# Reading an antibody interface, swap by swap

The target is the molybdopterin synthase sulfur carrier subunit from Oceanospirillaceae: MIRVYFFAKIKEQLSLDFFDLDIKTPCTVFDIRKSLISEFNTYEKLFSIDYAICAVNQELSDEKKCVESNDEVAFFPPVTGG

The starting binder is an antibody Fv: VH: QVQLQESGPGLVKPSETLSLTCTVSGFSISYYNWHWVRQAPGKGLEWLGVINLDGDTYYNTPFTSRLTISVDTSKNQFSLKLSSVTAADTAVYYCAREGGGALEHWGQGTLVTVSS VL: EIVLTQSPDFQSVTPKEKVTITCRASQSVGYLLHWYQQKPDQSPKLLIKIISTLESGIPSRFSGSGSGTDFTLTINSLEAEDAATYYCQQAYGTPFTFGQGTKLEIK

The predicted pose of the binder on its target:
């Protein structure tokens, strides 16, 4: 299991600070994103690669980043210019 | 401290339009998705529809031809119109605010009776 | 449309006992399954969202579990104030749907 944190618009729309995702570790950021999109179907756009940025242990991460059960994973929208 | 309050006529004649308003206080209506749910006397909950923060609406299948949900941001209100009512539309009507697909805040409900 | 079927429709229970209510979906609903409590003449109240997350202020005797199509609401030690009707609800697809309800009464 991996605890996934949500910030900004994602947190607001889901009304959740975090969710404990049932996924086999080790996995990739891609695997985590795909699971969120599939399991939160009505909210899939919140997790799309075109919208949500992923960080692992407070570092921006690409889709191939390896994730272990003790890692902190976060999803948040891109910073807007205002 | 989000508070929702349904208002509108408690009695509607058959074939007329049922019209209800939900007044939202404690938060701006523009930031959330807003639902209508009804419950006929002694029956279960029936989802009617939603208006999303982007303005899109989705209606339960039996109501697609009769139901309109709209928002008035200047009054911080959203509304329900259900046309061509019959006695089967007699129910308590609830407005609700959604988060993550759950209806987190509910109004107190208002009974609407459809009768001659 | 996704149909949710609850079991049982009605249960008369003794205080302090464990109560289990099930909700079965006609197809997978992912994580988007929620539970509500409704007491007579009151609005429904959200108990549990997203299968197992307790809402603020909900007693810890309530829990939710399950996955895919099979979900359970559990009350570990029933209190008198838990006499109510309980509903599951899915938000995986539109239209959103509710189960038919489970009424709990105190013996």
């Amino acid at each position: 299991m991996i605890r996934v944190y949500f910030f900004a618009k994602i947190k607001e729309q889901l009304s959740l600070d975090f969710f404990d995702l049932d996924i086999k570790t080790p996995c990739t950021v891609f695997d985590i994103r795909k699971s969120l999109i599939s399991e939160f179907n009505t909210y899939e756009k919140l997790f799309s690669i075109d919208y949500a940025i992923c960080a692992v242990n407070q570092e921006l991460s690409d889709e191939k980043k390896c994730v272990e059960s003790n890692d902190e994973v976060a999803f948040f929208p891109p910073v807007t210019g205002g | 401290q989000v508070q929702l309050q349904e208002s509108g006529p408690g009695l509607v004649k058959p074939s007329e339009t049922l019209s209800l308003t939900c007044t939202v206080s404690g938060f701006s209506i523009s930031y959330y998705n807003w639902h209508w749910v009804r419950q006929a006397p002694g029956k279960g909950l029936e989802w009617l529809g939603v208006i999303n923060l982007d303005g899109d609406t989705y209606y339960n299948t039996p109501f697609t031809s009769r139901l309109t949900i709209s928002v008035d941001t200047s009054k911080n209100q959203f509304s329900l119109k259900l046309s061509s009512v019959t006695a089967a539309d007699t129910a308590v009507y609830y407005c609700a605010r959604e988060g993550g697909g759950a209806l987190e805040h509910w109004g107190q409900g208002t009974l609407v009776t459809v009768s001659s | 449309e996704i149909v949710l079927t609850q079991s049982p429709d009605f249960q008369s229970v003794t205080p302090k006992e464990k109560v289990t209510i099930t909700c079965r979906a006609s197809q997978s609903v992912g994580y988007l399954l929620h539970w509500y409590q409704q007491k007579p003449d009151q609005s429904p109240k959200l108990l549990i969202k997203i299968i197992s997350t307790l809402e603020s202020g909900i007693p810890s005797r309530f829990s939710g579990s399950g996955s895919g199509t099979d979900f359970t609401l559990t009350i570990n030690s029933l209190e008198a104030e838990d006499a109510a009707t309980y509903y599951c609800q899915q938000a995986y697809g539109t239209p959103f749907t509710f189960g038919q309800g489970t009424k709990l009464e105190i013996k």

The site joins two target stretches: Q13 to L21, which runs from a helix through a loop into a strand, and S38 to Y43, a helix end and its following loop. Binder residues are marked heavy or light, and unmarked residues are the target's. Numbering is sequential along each chain. All structures and binding effects here come from computation rather than measurement.

## Round 1

Does pairing heavy G55D with light Y31K leave binding unchanged?

Result: Yes, predicted binding is about the same.

Light Y31, in CDR-L1, lies against F19, L21, E39 and F40; the lysine keeps only F19. Heavy position 55 makes no lasting contact either way. The pose shifts, and new heavy-chain contacts with T42, Y43 and K45 may offset the losses. The start remains the running best.

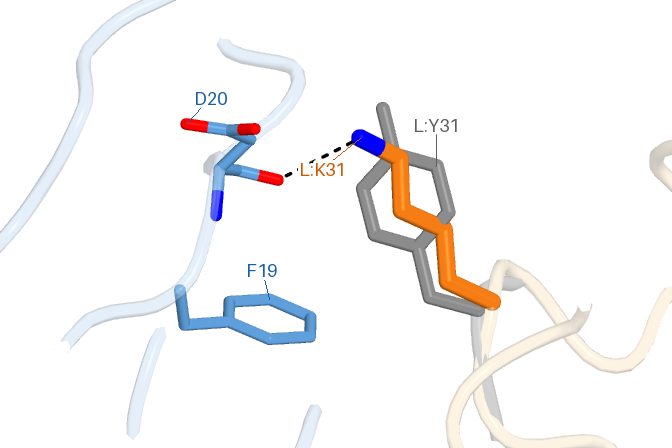
Light Y31K near F19 and D20, with the old side chain gray, the new one orange and target residues blue. These views use one predicted model apiece and draw its polar contacts as dashes; the text counts only contacts that most of the models share.

## Round 2

Can you tell whether heavy E98T damages the interface?

Result: Yes, predicted binding suffers greatly.

Heavy E98, in CDR-H3, hydrogen-bonds to Y43. Threonine is shorter and uncharged, so it may not reach, though the variant has no reliable structure to confirm this.

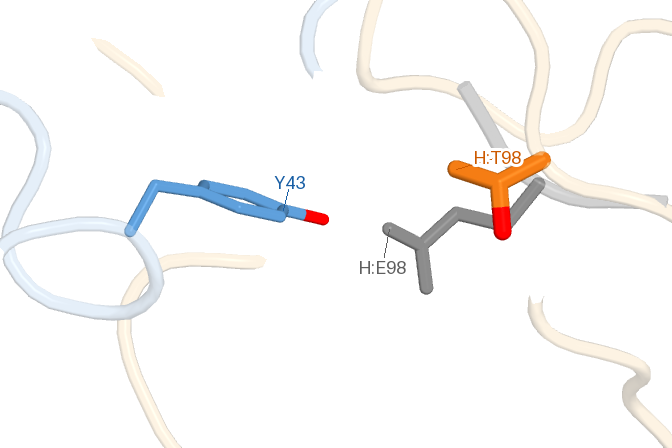
Heavy E98T beside Y43.

## Round 3

Is binding better after light Y92H, or not?

Result: Not better. It is predicted to be worse.

Light Y92, in CDR-L3, rests on N41 and hydrogen-bonds to it and the S38 backbone. The smaller histidine may not span that gap in this pose, but its placement is uncertain.

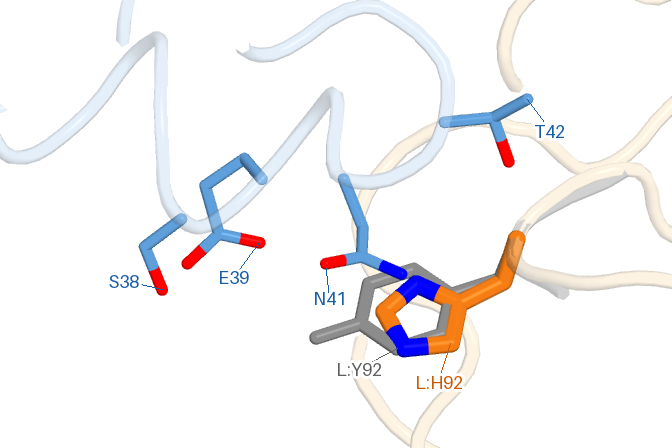
Light Y92H with S38, E39, N41 and T42.

## Round 4

How does heavy E98F with light A91R look for binding?

Result: Poor; modelled binding deteriorates sharply.

Phenylalanine cannot make heavy E98's hydrogen bond to Y43, and arginine adds bulk where the light A91 backbone bonds to T42. Either could hurt, and no dependable pose emerges.

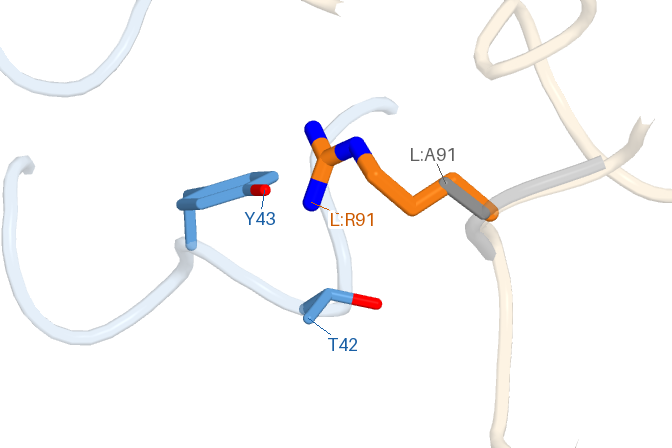
Light A91R near T42 and Y43.

## Round 5

Is light L32Y enhancing, neutral or detrimental for affinity?

Result: Strongly detrimental, by prediction.

Light L32 nestles against F40 and Y43. A rigid tyrosine ring may be too large there, although the variant cannot be placed with confidence.

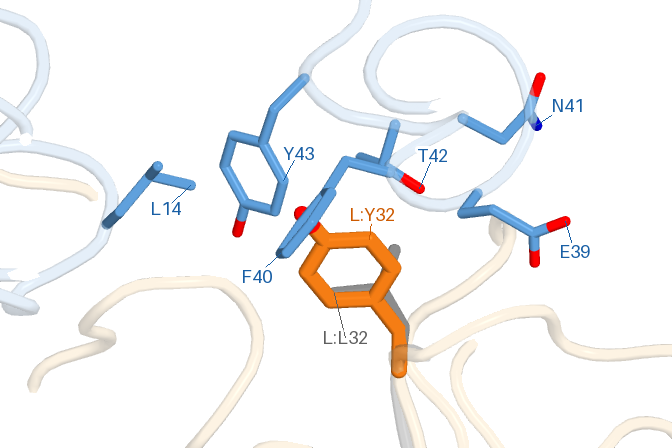
Light L32Y among L14, E39, F40 and Y43.

## Round 6

Does combining heavy E98I and light A91G leave binding unchanged?

Result: No, computed binding drops steeply.

Isoleucine cannot hydrogen-bond to Y43 as glutamate does, and glycine may loosen the backbone that meets T42. The pose is unresolved, but the shared loss of heavy E98 with rounds 2 and 4 suggests that this glutamate matters.

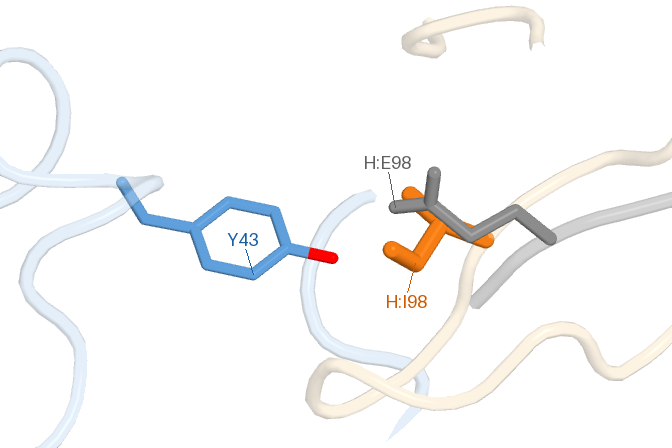
Heavy E98I beside Y43.

## Round 7

Can you tell whether light G30F damages the interface?

Result: Yes, binding is expected to suffer badly.

Light G30 only grazes E39. With no trustworthy pose for the variant, one guess is that this part of CDR-L1 has no room for a ring.

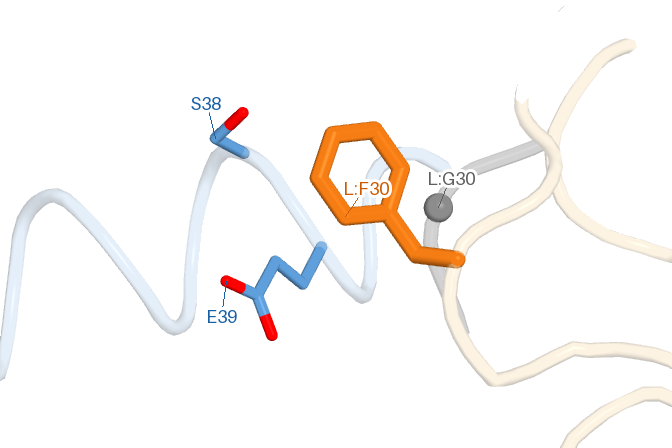
Light G30F near S38 and E39.

## Round 8

Is binding better after heavy G101L, or not?

Result: Not better. The prediction is far worse.

Heavy G101 hydrogen-bonds to Y43 through its backbone. Leucine may block that close approach or bend CDR-H3, though its own contacts cannot be established.

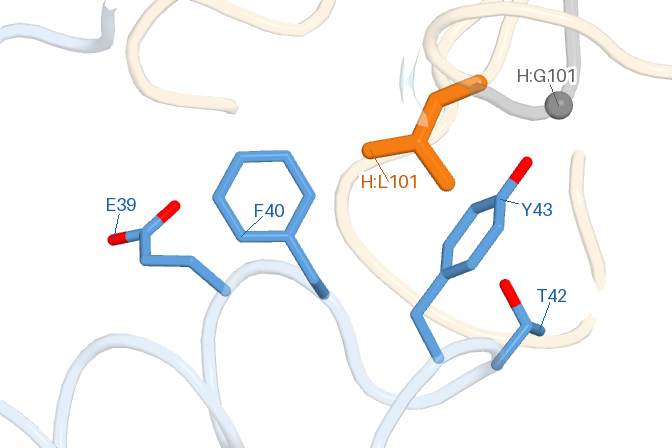
Heavy G101L with E39, F40, T42 and Y43.

## Round 9

How do light K49S and light G93A together look for binding?

Result: Poor; predicted binding weakens.

Light K49, a framework residue, hydrogen-bonds to S15 and lies along L16, while light G93 just brushes T42. Serine may lack the reach, but the pose is uncertain and neither swap is tested alone.

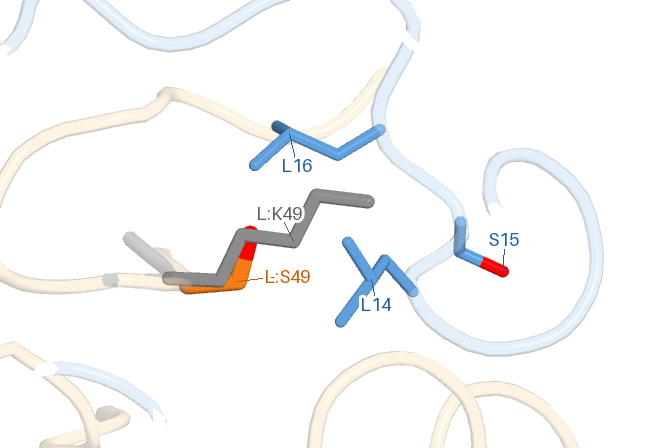
Light K49S near L14, S15 and L16.

## Round 10

Is light Y31I enhancing, neutral or detrimental for affinity?

Result: Roughly neutral, as modelled.

Isoleucine keeps the tyrosine's packing against F19, E39 and F40, which may suffice. It gives up L21 and the backbone bond to E39, and light K49 and light I50 also lose contacts.

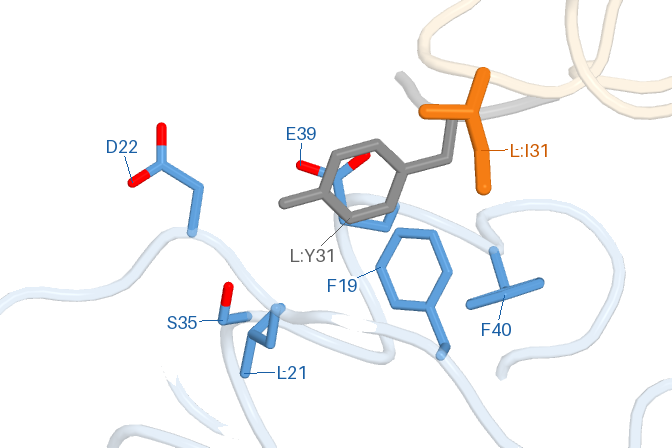
Light Y31I among F19, L21, E39 and F40.

## Round 11

Does pairing light Y31K with light L32Q leave binding unchanged?

Result: No, predicted binding rises greatly. This variant replaces the start as the running best.

The pose shifts. Light K31 still touches F19, and now hydrogen-bonds to the D20 backbone and forms a salt bridge with D22. Light Q32 trades leucine's packing against F40 and Y43 for hydrogen bonds to E39, while heavy N33 gains a bond to T42.

The same lysine brings no net gain in round 1, so the glutamine probably matters, either directly or by helping to position it.

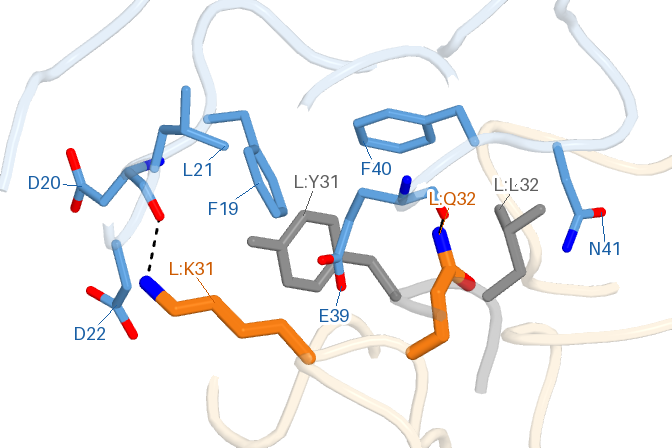
Light Y31K and light L32Q with F19, D20, D22 and E39.

## Round 12

Can you tell whether light V29N damages the interface?

Result: No, it is predicted to benefit binding, and it joins the running best.

The valine scarcely meets E39, and the asparagine holds no steady contact. Light Y92 gains a hydrogen bond to S38, so the effect may be indirect; contacts at the swapped position do not explain it.

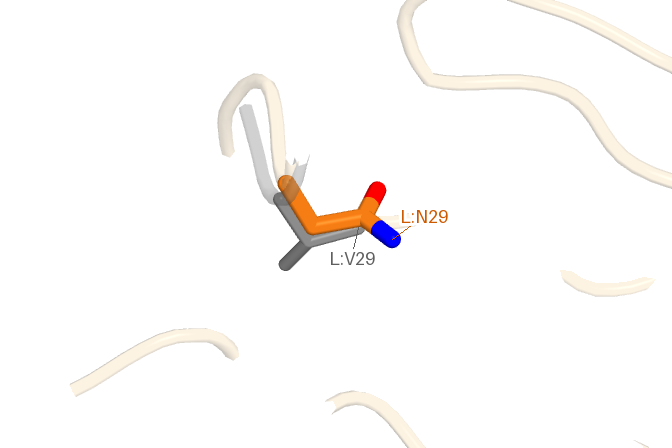
Light V29N, with no target residue close enough to draw.

## Round 13

Is binding better after light K31R with light T94Y, or not?

Result: Not better. Computed binding is worse.

Arginine keeps the contacts with F19, D20 and E39 but loses the D22 salt bridge. Tyrosine settles against T42, which threonine only skims, and CDR-H1 loses contacts with Q13 and T42. Either swap could be responsible, but notice that keeping a charge does not guarantee keeping its partner.

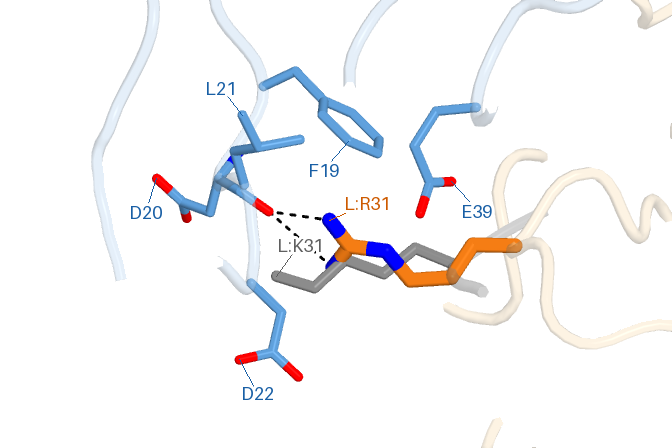
Light K31R near F19, D20, D22 and E39.

## Round 14

How do heavy N52L and heavy L53R together look for binding?

Result: Unremarkable, with predicted binding about the same.

In CDR-H2, leucine keeps asparagine's packing against T42 but loses its bond to that backbone. Arginine turns a glancing contact with Q13 into a hydrogen bond. Loss and gain may cancel, and neither swap is kept.

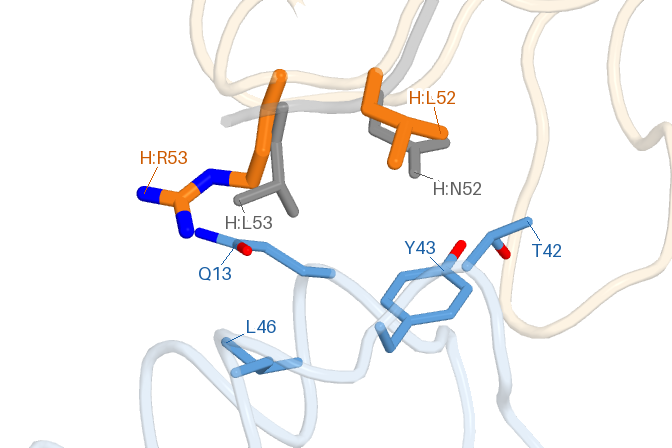
Heavy N52L and heavy L53R with Q13, T42 and Y43.

## Round 15

Is heavy Y31D with light G30S enhancing, neutral or detrimental for affinity?

Result: Enhancing, by prediction. Both swaps enter the running best.

In CDR-H1, tyrosine leans on the helix residue K9, whereas aspartate adds a salt bridge to it. Light S30 hydrogen-bonds to E39, plausibly fitting where phenylalanine does not. Both add complementary polar contacts, so neither takes sole credit.

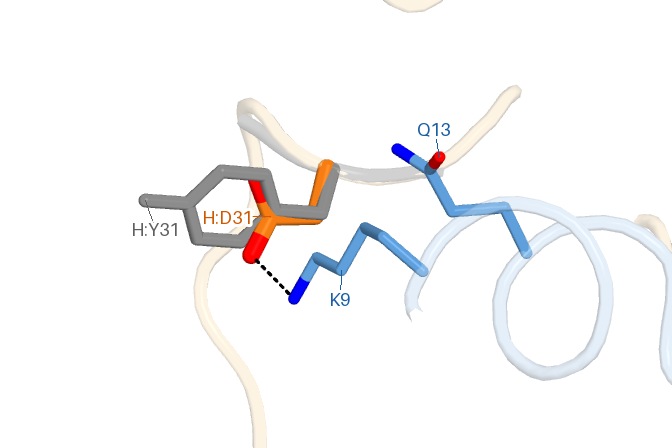
Heavy Y31D beside K9 and Q13.

## Round 16

Does combining heavy N52R and heavy D54M leave binding unchanged?

Result: No, modelled binding falls sharply.

The new residues keep the old contacts with T42 and K45, so those do not explain the drop. Heavy N33, however, loses its hydrogen bonds to T42. CDR-H2 also becomes more positive near K45, which may be unfavorable.

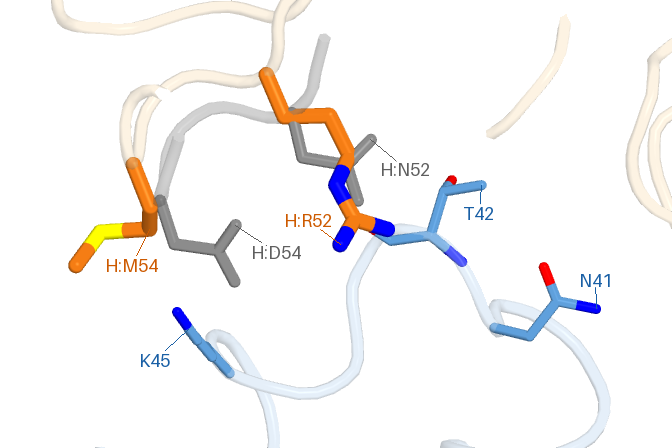
Heavy N52R and heavy D54M with N41, T42 and K45.

## Round 17

Can you tell whether heavy D31Y with heavy N33L damages the interface?

Result: Yes, predicted binding suffers severely.

Tyrosine gives up the K9 salt bridge. Leucine touches T42 and Y43 but cannot replace asparagine's hydrogen bonds to T42, and heavy N52 loses its hold there too. Packing seems a poor substitute for these polar contacts, though each swap's share is unknown.

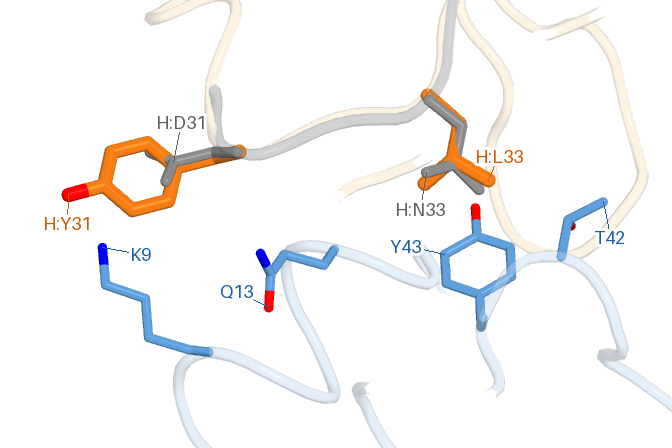
Heavy D31Y and heavy N33L with K9, Q13, T42 and Y43.

## Round 18

Is binding better after light N29V with light Y92I, or not?

Result: Not better; the prediction is about unchanged, and the running best stands.

Light position 29 makes no steady contact either way. Isoleucine preserves tyrosine's packing against E39 and its backbone bond to N41, so the ring seems dispensable in this pose. The contacts do not show why undoing round 12 carries no net cost here.

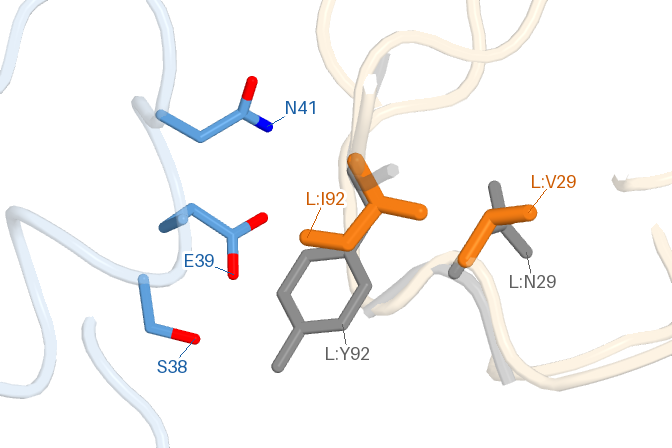
Light N29V and light Y92I with S38, E39 and N41.

## What this target wants

The best design overall comes from round 15 and is predicted to bind far better than the start. It carries heavy Y31D, light V29N, light G30S, light Y31K and light L32Q.

Its sequence is: VH: QVQLQESGPGLVKPSETLSLTCTVSGFSISDYNWHWVRQAPGKGLEWLGVINLDGDTYYNTPFTSRLTISVDTSKNQFSLKLSSVTAADTAVYYCAREGGGALEHWGQGTLVTVSS VL: EIVLTQSPDFQSVTPKEKVTITCRASQSNSKQLHWYQQKPDQSPKLLIKIISTLESGIPSRFSGSGSGTDFTLTINSLEAEDAATYYCQQAYGTPFTFGQGTKLEIK

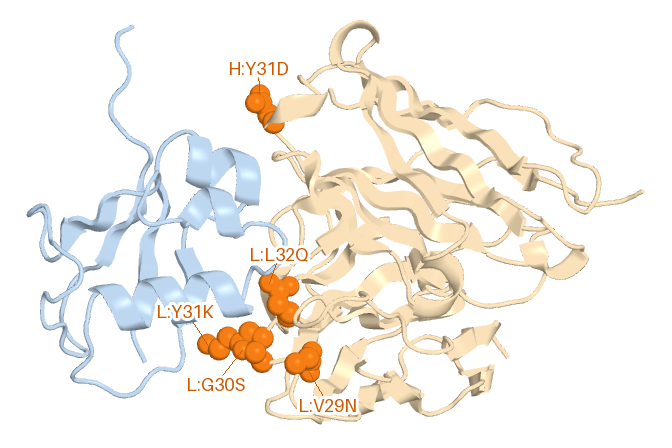
The final complex, with the target pale blue, the binder pale orange and side chains that differ from the start as orange spheres.

The predictions favor matched charges: lysine at light 31 for D22, and aspartate at heavy 31 for K9. They also favor hydrogen-bonding side chains along E39 to Y43, with light S30 and light Q32 meeting E39, and heavy N33, heavy N52 and heavy E98 meeting T42. Light K49 supplies a long reach to S15 and L16, while light 92 accepts tyrosine or isoleucine against E39 in the final pose. Several of these preferences rest on paired swaps.

The predictions disfavor bulky residues at light 30 and heavy 101, tyrosine at light 32, and the tested replacements for heavy E98. They also argue against combinations that break either salt bridge or strip heavy N33 of its hydrogen bonds to T42.